# Side-chain replacements in an antibody Fv designed against glutaredoxin

The target is a bacterial glutaredoxin: MSQAKIIIYTKNNCPYCVKAKHLLTMKNVAFEEIDTTGNDELRLKLVEMSGGRKTVPQIFINDVCYGGFDDIYKLDQEGKLDVLWDM

The starting Fv, numbered sequentially along each chain, is: VH: EVQLVESGGGVVQPGRSLRLSCAASGFTFKDYYMHWVRQAPGKGLEWVAVIWSAYSYQYYADSVKGRFTISRDNSKSTLYLQMNNLRAEDTAVYYCARESTSESDDDSDDQSDSLYWGQGTLVTVSS VL: QSVLTQPPSVSAAPGQKVTISCSGSSSNIGIFGVSWYQQLPGTAPKLLIYDSNKRPSGIPDRFSGSKSGTSATLGITGLQTGDEADYYCGTIEYPTFSHVFGGGTKLTVL

Structure prediction before any mutation:
Amino acid sequence: MSQAKIIIYTKNNCPYCVKAKHLLTMKNVAFEEIDTTGNDELRLKLVEMSGGRKTVPQIFINDVCYGGFDDIYKLDQEGKLDVLWDM
Amino acid sequence: EVQLVESGGGVVQPGRSLRLSCAASGFTFKDYYMHWVRQAPGKGLEWVAVIWSAYSYQYYADSVKGRFTISRDNSKSTLYLQMNNLRAEDTAVYYCARESTSESDDDSDDQSDSLYWGQGTLVTVSS
Amino acid sequence: QSVLTQPPSVSAAPGQKVTISCSGSSSNIGIFGVSWYQQLPGTAPKLLIYDSNKRPSGIPDRFSGSKSGTSATLGITGLQTGDEADYYCGTIEYPTFSHVFGGGTKLTVL
Repeated sequence: MSQAKIIIYTKNNCPYCVKAKHLLTMKNVAFEEIDTTGNDELRLKLVEMSGGRKTVPQIFINDVCYGGFDDIYKLDQEGKLDVLWDM
Repeated sequence: EVQLVESGGGVVQPGRSLRLSCAASGFTFKDYYMHWVRQAPGKGLEWVAVIWSAYSYQYYADSVKGRFTISRDNSKSTLYLQMNNLRAEDTAVYYCARESTSESDDDSDDQSDSLYWGQGTLVTVSS
Repeated sequence: QSVLTQPPSVSAAPGQKVTISCSGSSSNIGIFGVSWYQQLPGTAPKLLIYDSNKRPSGIPDRFSGSKSGTSATLGITGLQTGDEADYYCGTIEYPTFSHVFGGGTKLTVL
């Protein structure tokens, strides 16, 4: 059973990053955190990788961007989040 | 300067409706989650509802679910609370509150997601 | 019943020190930062401490905060009669990610 690749891009002083990481932790999924604090070049690259999203957090599951905390929480409330890593 | 000014409070009979407004200024209103928090006379603070900045997604306390509707008009920088089928226990000062940060706010050092408050508007529900 | 537990009242003389406790759980204070709000009589709540131990601009350093485990503490030194107010702790609650508050503590300066 292969593990989904989950990457979250964050920064320091980011309450929505804390919320997103906690949601993932409570889902019992492994994820990599990439800290963008003070790294303007990485933030610009993240905008391109996310399809124009300018904020953190940004959550990637198997190289697809699903957005920030509000996006993954909405998916979870709709019962659509767990399927992204269960299958 | 961040300002939140509530209005629309008053005295109403049980079963009636009221609509509260909160005029916001001094920040980019559309970027922030907004809340209503109420305080019954002589009592503590009770969270009522939140509306998200990016979506028309709302969350309500169980005590008001199905009766209250939070909404916003980003073009007018205004938050609303529609209160239907009012009850005596809804008597309170209603505060408009803004989160201290938003997902777009890169220069905040607040990880507690604390609240900034308006002055409040009093709603009294009595016969 | 408030989600967070605070003593209902504390009192001390001018110039003295008080602490106000806030007790939560692993689903709120154990995860998230704590805010403290001061509510002077007849006024709206005002942010006093954020992120458990930080002060907004304009708040004197005689106000302090700390967090340990699932509890937080507000400390006030050099008490003044103008500090007489209600004090509320607040934080975020998993799984709703909504705001929760303590029941409030009335500080009397005698």

All structures and binding outcomes described here come from computation rather than experiment.

## CDR-L3 and CDR-H3

Once Y is changed to L at light position 94, the predicted interaction with the target is strengthened. Both side chains lie against target H22 and M26, so a smaller aliphatic group may suit this helical surface better, although contacts also shift elsewhere. This mutant becomes the running best.

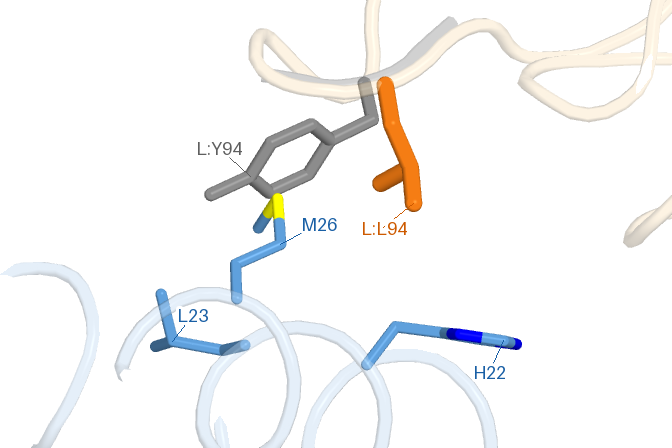
Y to L at light position 94 beside target H22, L23 and M26, with the old side chain gray, the new one orange and target residues blue. These views use one predicted model apiece and draw its polar contacts as dashes; a bond that most other predictions lack is treated as absent in the text.

The mutant combining S to Y at heavy position 104 with D to S at heavy position 110 is predicted to engage the target more strongly than the running best. Heavy Y104 rests on target T55, which the serine only grazes. Heavy S110 forms a main-chain hydrogen bond with the backbone of target C14, whereas the aspartate merely brushes target P15. Either replacement could account for the gain, and both are carried forward.

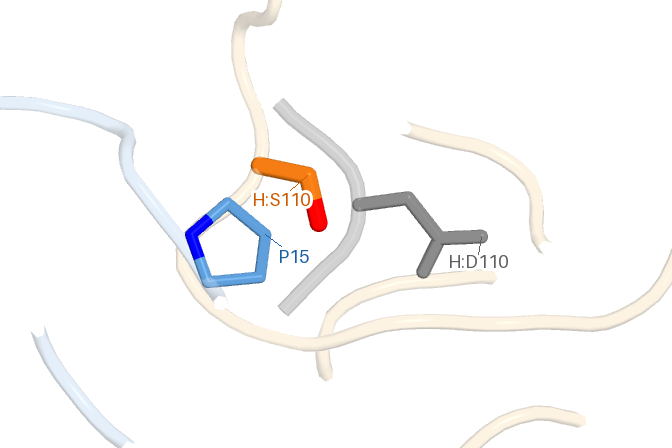
D to S at heavy position 110, with target P15.

## CDR-H2, CDR-H1 and the CDR3 loops

Predicted affinity decreases from the running best following Y to F at heavy position 57. Both rings lie against target Q77, so the local contacts do not explain the decline. Elsewhere, the hydrogen bonds from heavy E99 to target Y16 and from heavy S110 to target C14 are lost.

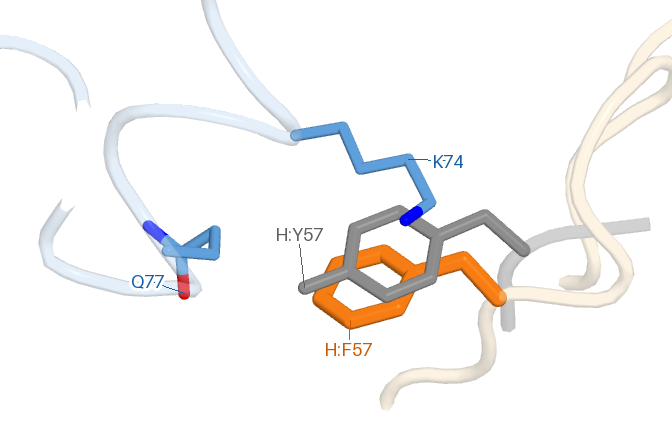
Y to F at heavy position 57, with target K74 and Q77.

If D to S at heavy position 106 is tested together with F to I at light position 97, the mutant should come out far behind the running best. Heavy D106 forms a salt bridge with target R43, and light F97 nestles among target K19, L23, M26, F69 and Y73. The mutant cannot be placed reliably on the target. Loss of the charge, the ring or both may be responsible.

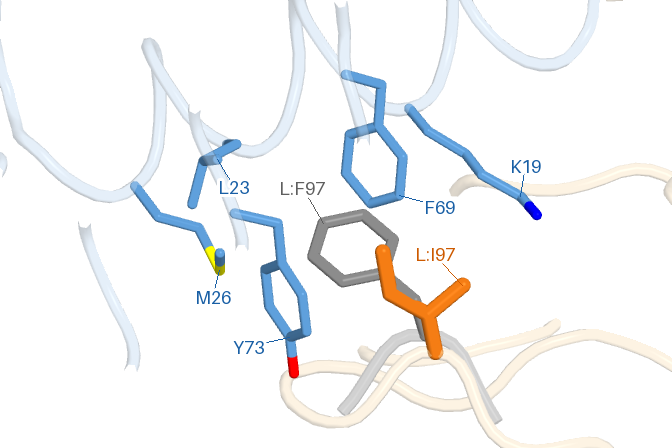
F to I at light position 97, overlaid on the earlier design's pose with target K19, L23, M26, F69 and Y73.

In the mutant with Y to I at heavy position 33, modelled recognition is far poorer than in the running best. Isoleucine still meets target Y16, but the hydrogen bonds of heavy E99 and S110 disappear, as does the contact of heavy T101 with target P15. The broad aromatic side chain may help seat CDR-H3.

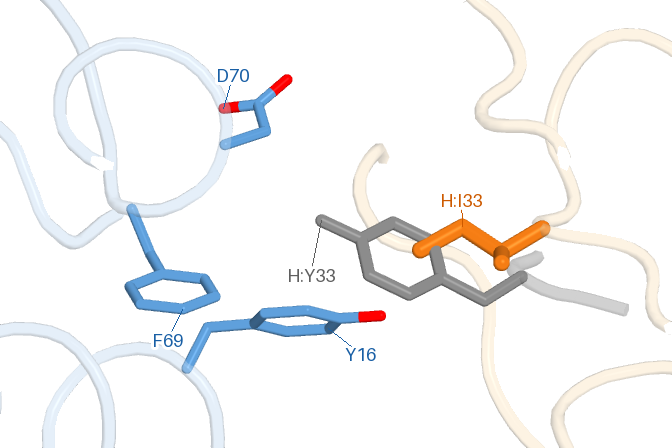
Y to I at heavy position 33, with target Y16, F69 and D70.

Once S to D at heavy position 108 and Q to L at heavy position 111 are introduced, the computed interaction is weaker than in the running best. Both original residues lightly touch target N13 and P15, with the glutamine also skimming target C14 and V18. Neither new residue keeps a stable contact, and this mutant cannot separate their effects.

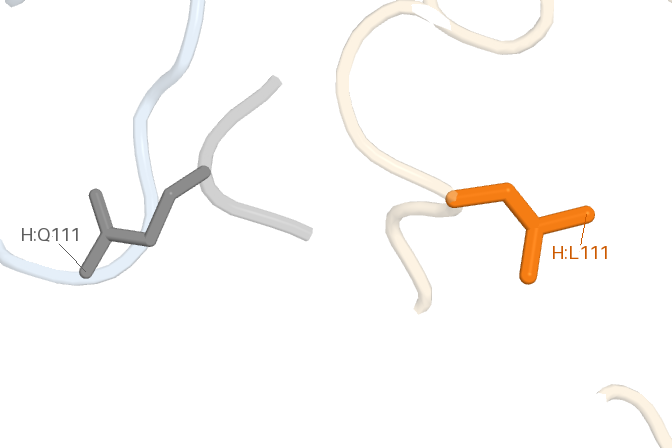
Q to L at heavy position 111, with the earlier binder overlaid on the new pose.

The mutant with I to D at light position 92 is expected to engage the target far less strongly than the running best. The isoleucine only grazes target K19, and although aspartate could in principle pair with that lysine, no reliable binding arrangement emerges. The hydrophobic side chain may instead support the binder's own loops.

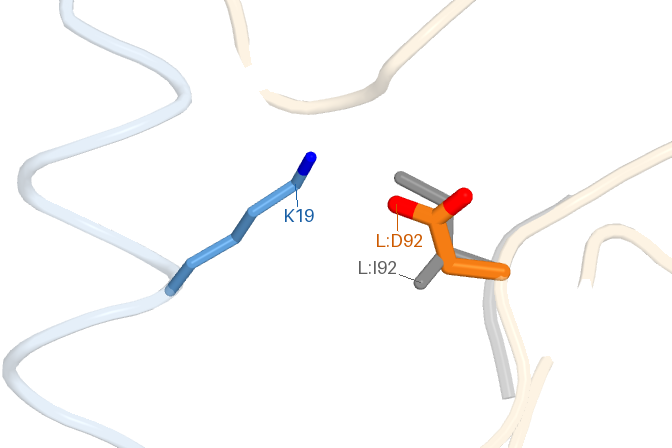
I to D at light position 92, overlaid on the earlier design's pose with target K19.

## The CDR-H3 surface and heavy position 57

Predicted affinity increases over the running best following T to S at heavy position 101. Serine preserves the contact with target P15, and heavy Q111 now settles against target V18. Removing a methyl group may let the loop fit more closely. The replacement is carried forward.

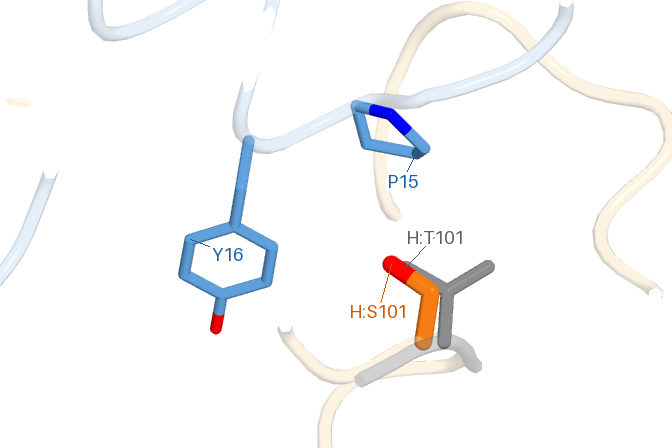
T to S at heavy position 101, with target P15 and Y16.

If Q to L at heavy position 111 is tested alone, it should fall behind the new running best. Glutamine hydrogen-bonds to target N13 and lies against target V18, whereas leucine holds neither contact. The hydrogen bonds of heavy E99 and S110 also vanish, suggesting that the amide helps position the loop.

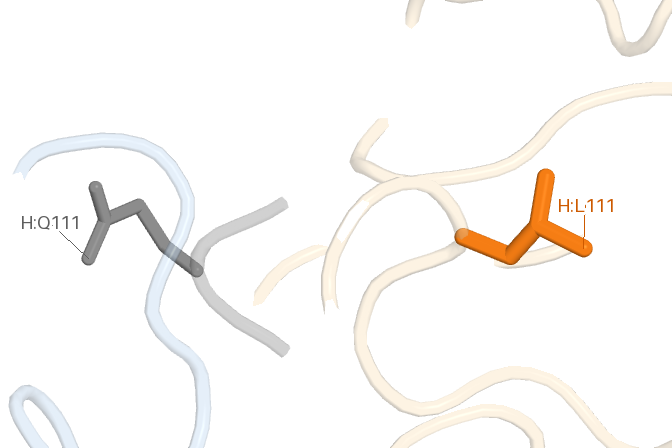
Q to L at heavy position 111, with the preceding binder superimposed on the mutant's pose.

With Y to D at heavy position 57 and Q to Y at heavy position 111, predicted recognition is poorer than in the running best. Heavy D57 trades the tyrosine's hydrogen bond to target E78 for a salt bridge with target K74, while heavy Y111 loses the glutamine's hold on target N13 and V18. The new ion pair apparently does not offset the losses, but neither replacement can be singled out.

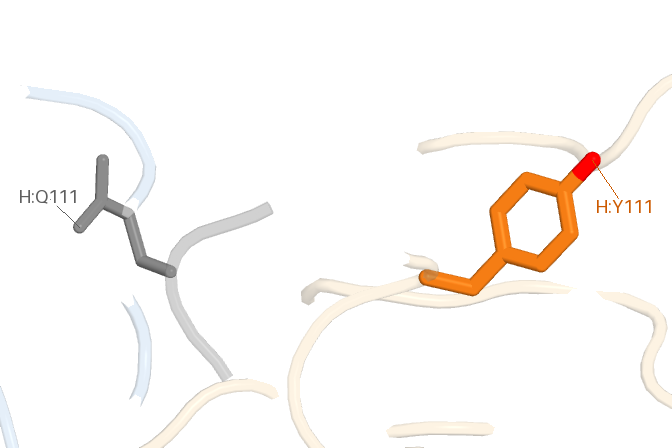
Q to Y at heavy position 111, with the earlier binder overlaid on the new pose.

Once S to D at heavy position 108 is made on its own, the modelled interaction is undermined. Serine brushes target N13 and P15, and aspartate retains only the first of these. Heavy S110 loses its bond to target C14, and heavy Q111 its bond to target N13. Another charge may distort this already acidic loop.

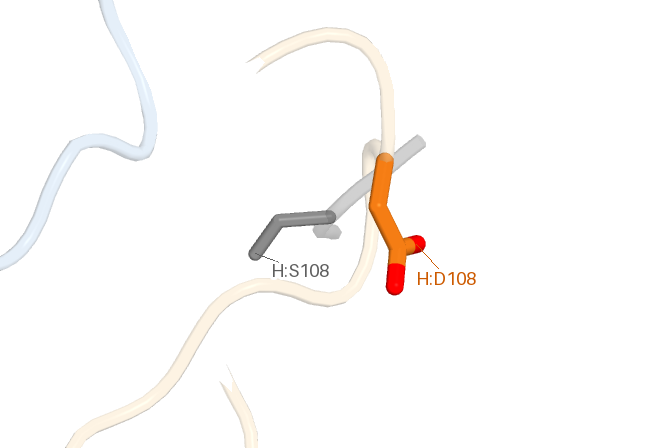
S to D at heavy position 108, with the preceding binder superimposed on the mutant's pose.

The mutant with D to E at heavy position 106 is predicted to engage the target far less strongly than the running best. Aspartate lies against target K11 and pairs with target R43. Glutamate loses that salt bridge and only skims target K11, K54 and T55. Because the charge is unchanged, side-chain length appears to matter here.

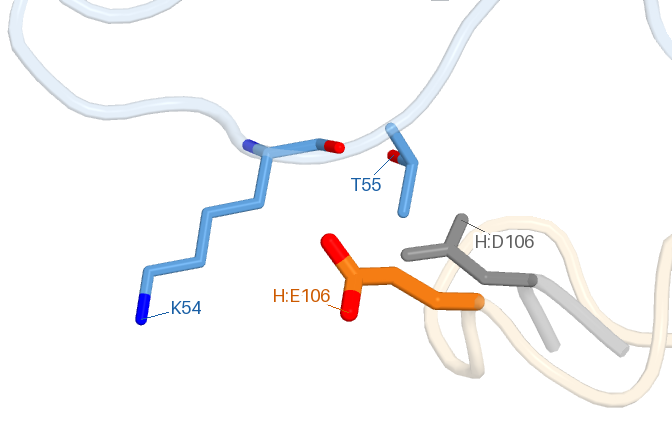
D to E at heavy position 106 near target K54 and T55, with the earlier binder overlaid on the new pose.

Computed affinity drops far below that of the running best following S to V at heavy position 102. The serine's slight contact with target Y16 disappears, heavy E103 no longer rests on that ring, and heavy S110 loses its backbone bond. New contacts elsewhere, including a salt bridge from heavy D105 to target R43, suggest that the branched side chain rearranges the loop.

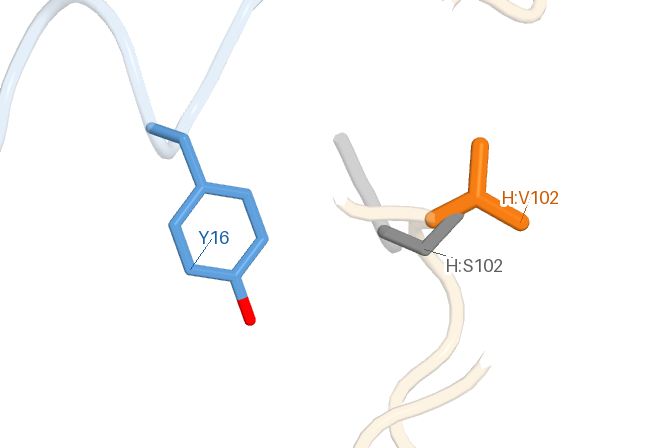
S to V at heavy position 102, with target Y16.

If D to E at heavy position 106 and Q to L at heavy position 111 are tested together, the mutant should finish far behind the running best. Heavy E106 lies against target K54 instead of pairing with target R43, and heavy L111 grazes target N13 and P15 without a hydrogen bond. The result agrees with the predicted cost of each replacement alone.

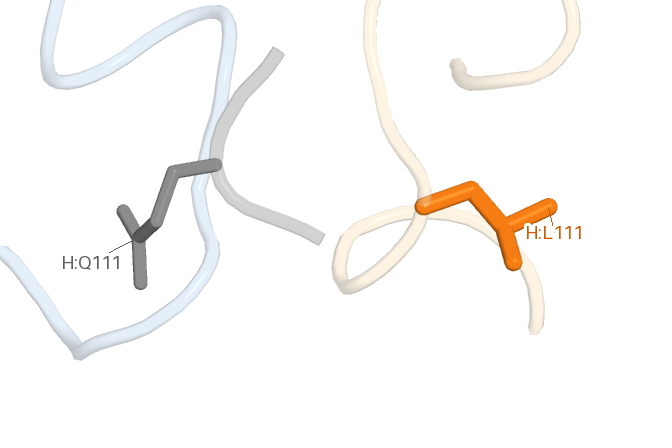
Q to L at heavy position 111 in the double mutant, with the earlier binder overlaid on the new pose.

## CDR-H2 and the helix it faces

With Y to F at heavy position 57, now in the design carrying heavy S101, predicted recognition is poorer than in the running best. Phenylalanine keeps the contact with target K74 but cannot hydrogen-bond to target E78, and heavy Y59 loses its packing against target Y73 and Q77. The hydroxyl appears useful in both backgrounds, although its bond to target E78 is seen only in this one.

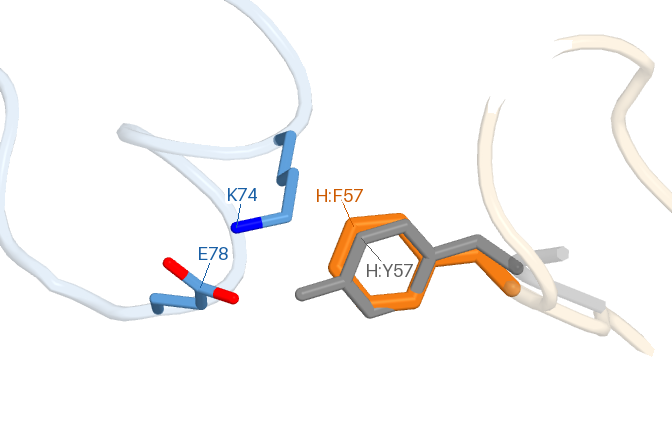
Y to F at heavy position 57, with target K74 and E78.

Once Y is changed to M at heavy position 55, the predicted interaction is weaker than in the running best. Tyrosine lies across target D70, D71 and K74 and hydrogen-bonds to target D71, whereas methionine makes no lasting contact. A flexible thioether probably cannot stand in for a rigid ring bearing a hydrogen-bond donor.

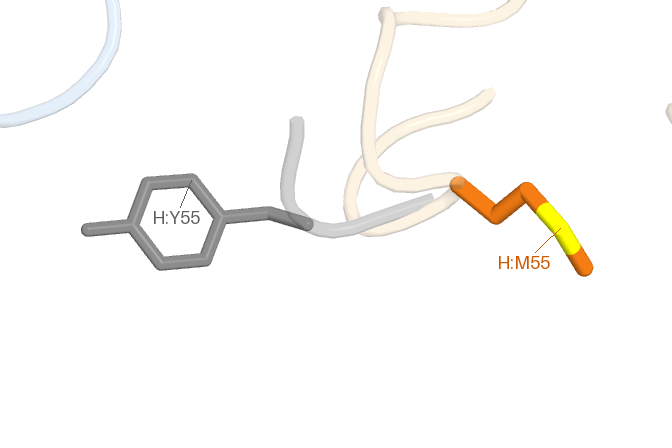
Y to M at heavy position 55, with the preceding binder superimposed on the mutant's pose.

## The whole interface

The overall best design carries Y to L at light position 94 and three heavy-chain replacements: T to S at position 101, S to Y at position 104 and D to S at position 110. It is predicted to bind far better than the starting Fv, and its interface is modelled with confidence.

Its sequence is: VH: EVQLVESGGGVVQPGRSLRLSCAASGFTFKDYYMHWVRQAPGKGLEWVAVIWSAYSYQYYADSVKGRFTISRDNSKSTLYLQMNNLRAEDTAVYYCARESSSEYDDDSDSQSDSLYWGQGTLVTVSS VL: QSVLTQPPSVSAAPGQKVTISCSGSSSNIGIFGVSWYQQLPGTAPKLLIYDSNKRPSGIPDRFSGSKSGTSATLGITGLQTGDEADYYCGTIELPTFSHVFGGGTKLTVL

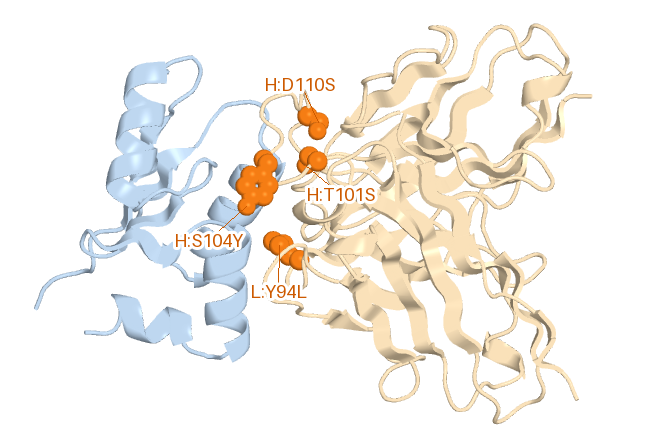
The final complex, with the target pale blue, the binder pale orange and side chains that differ from the start as orange spheres.

Along the target helix from D70 to E78, the predictions favor aromatic side chains, especially those that also hydrogen-bond. Heavy Y33, Y55, Y57 and Y59 bond to target D70, D71, E78 and Q77, respectively, with heavy W52 adding packing. Around target M26, they favor the hydrophobic pair of light L94 and F97.

In CDR-H3, the favored design has precisely placed acids: heavy D106 pairs with target R43, and heavy E99 and D113 with target K19. Small serines at heavy positions 101, 102, 108 and 110 and the amide of heavy Q111 suit the target segment from N13 to Y16, while heavy Y104 covers target T55.

The predictions argue against removing the tyrosines at heavy positions 33, 55 and 57, lengthening heavy D106, placing valine at heavy position 102, using leucine or tyrosine at heavy position 111, and adding aspartate at heavy position 108 or light position 92. Several of these residues make only slight contact with the target, so sparse contact is a poor sign that a position is free to change.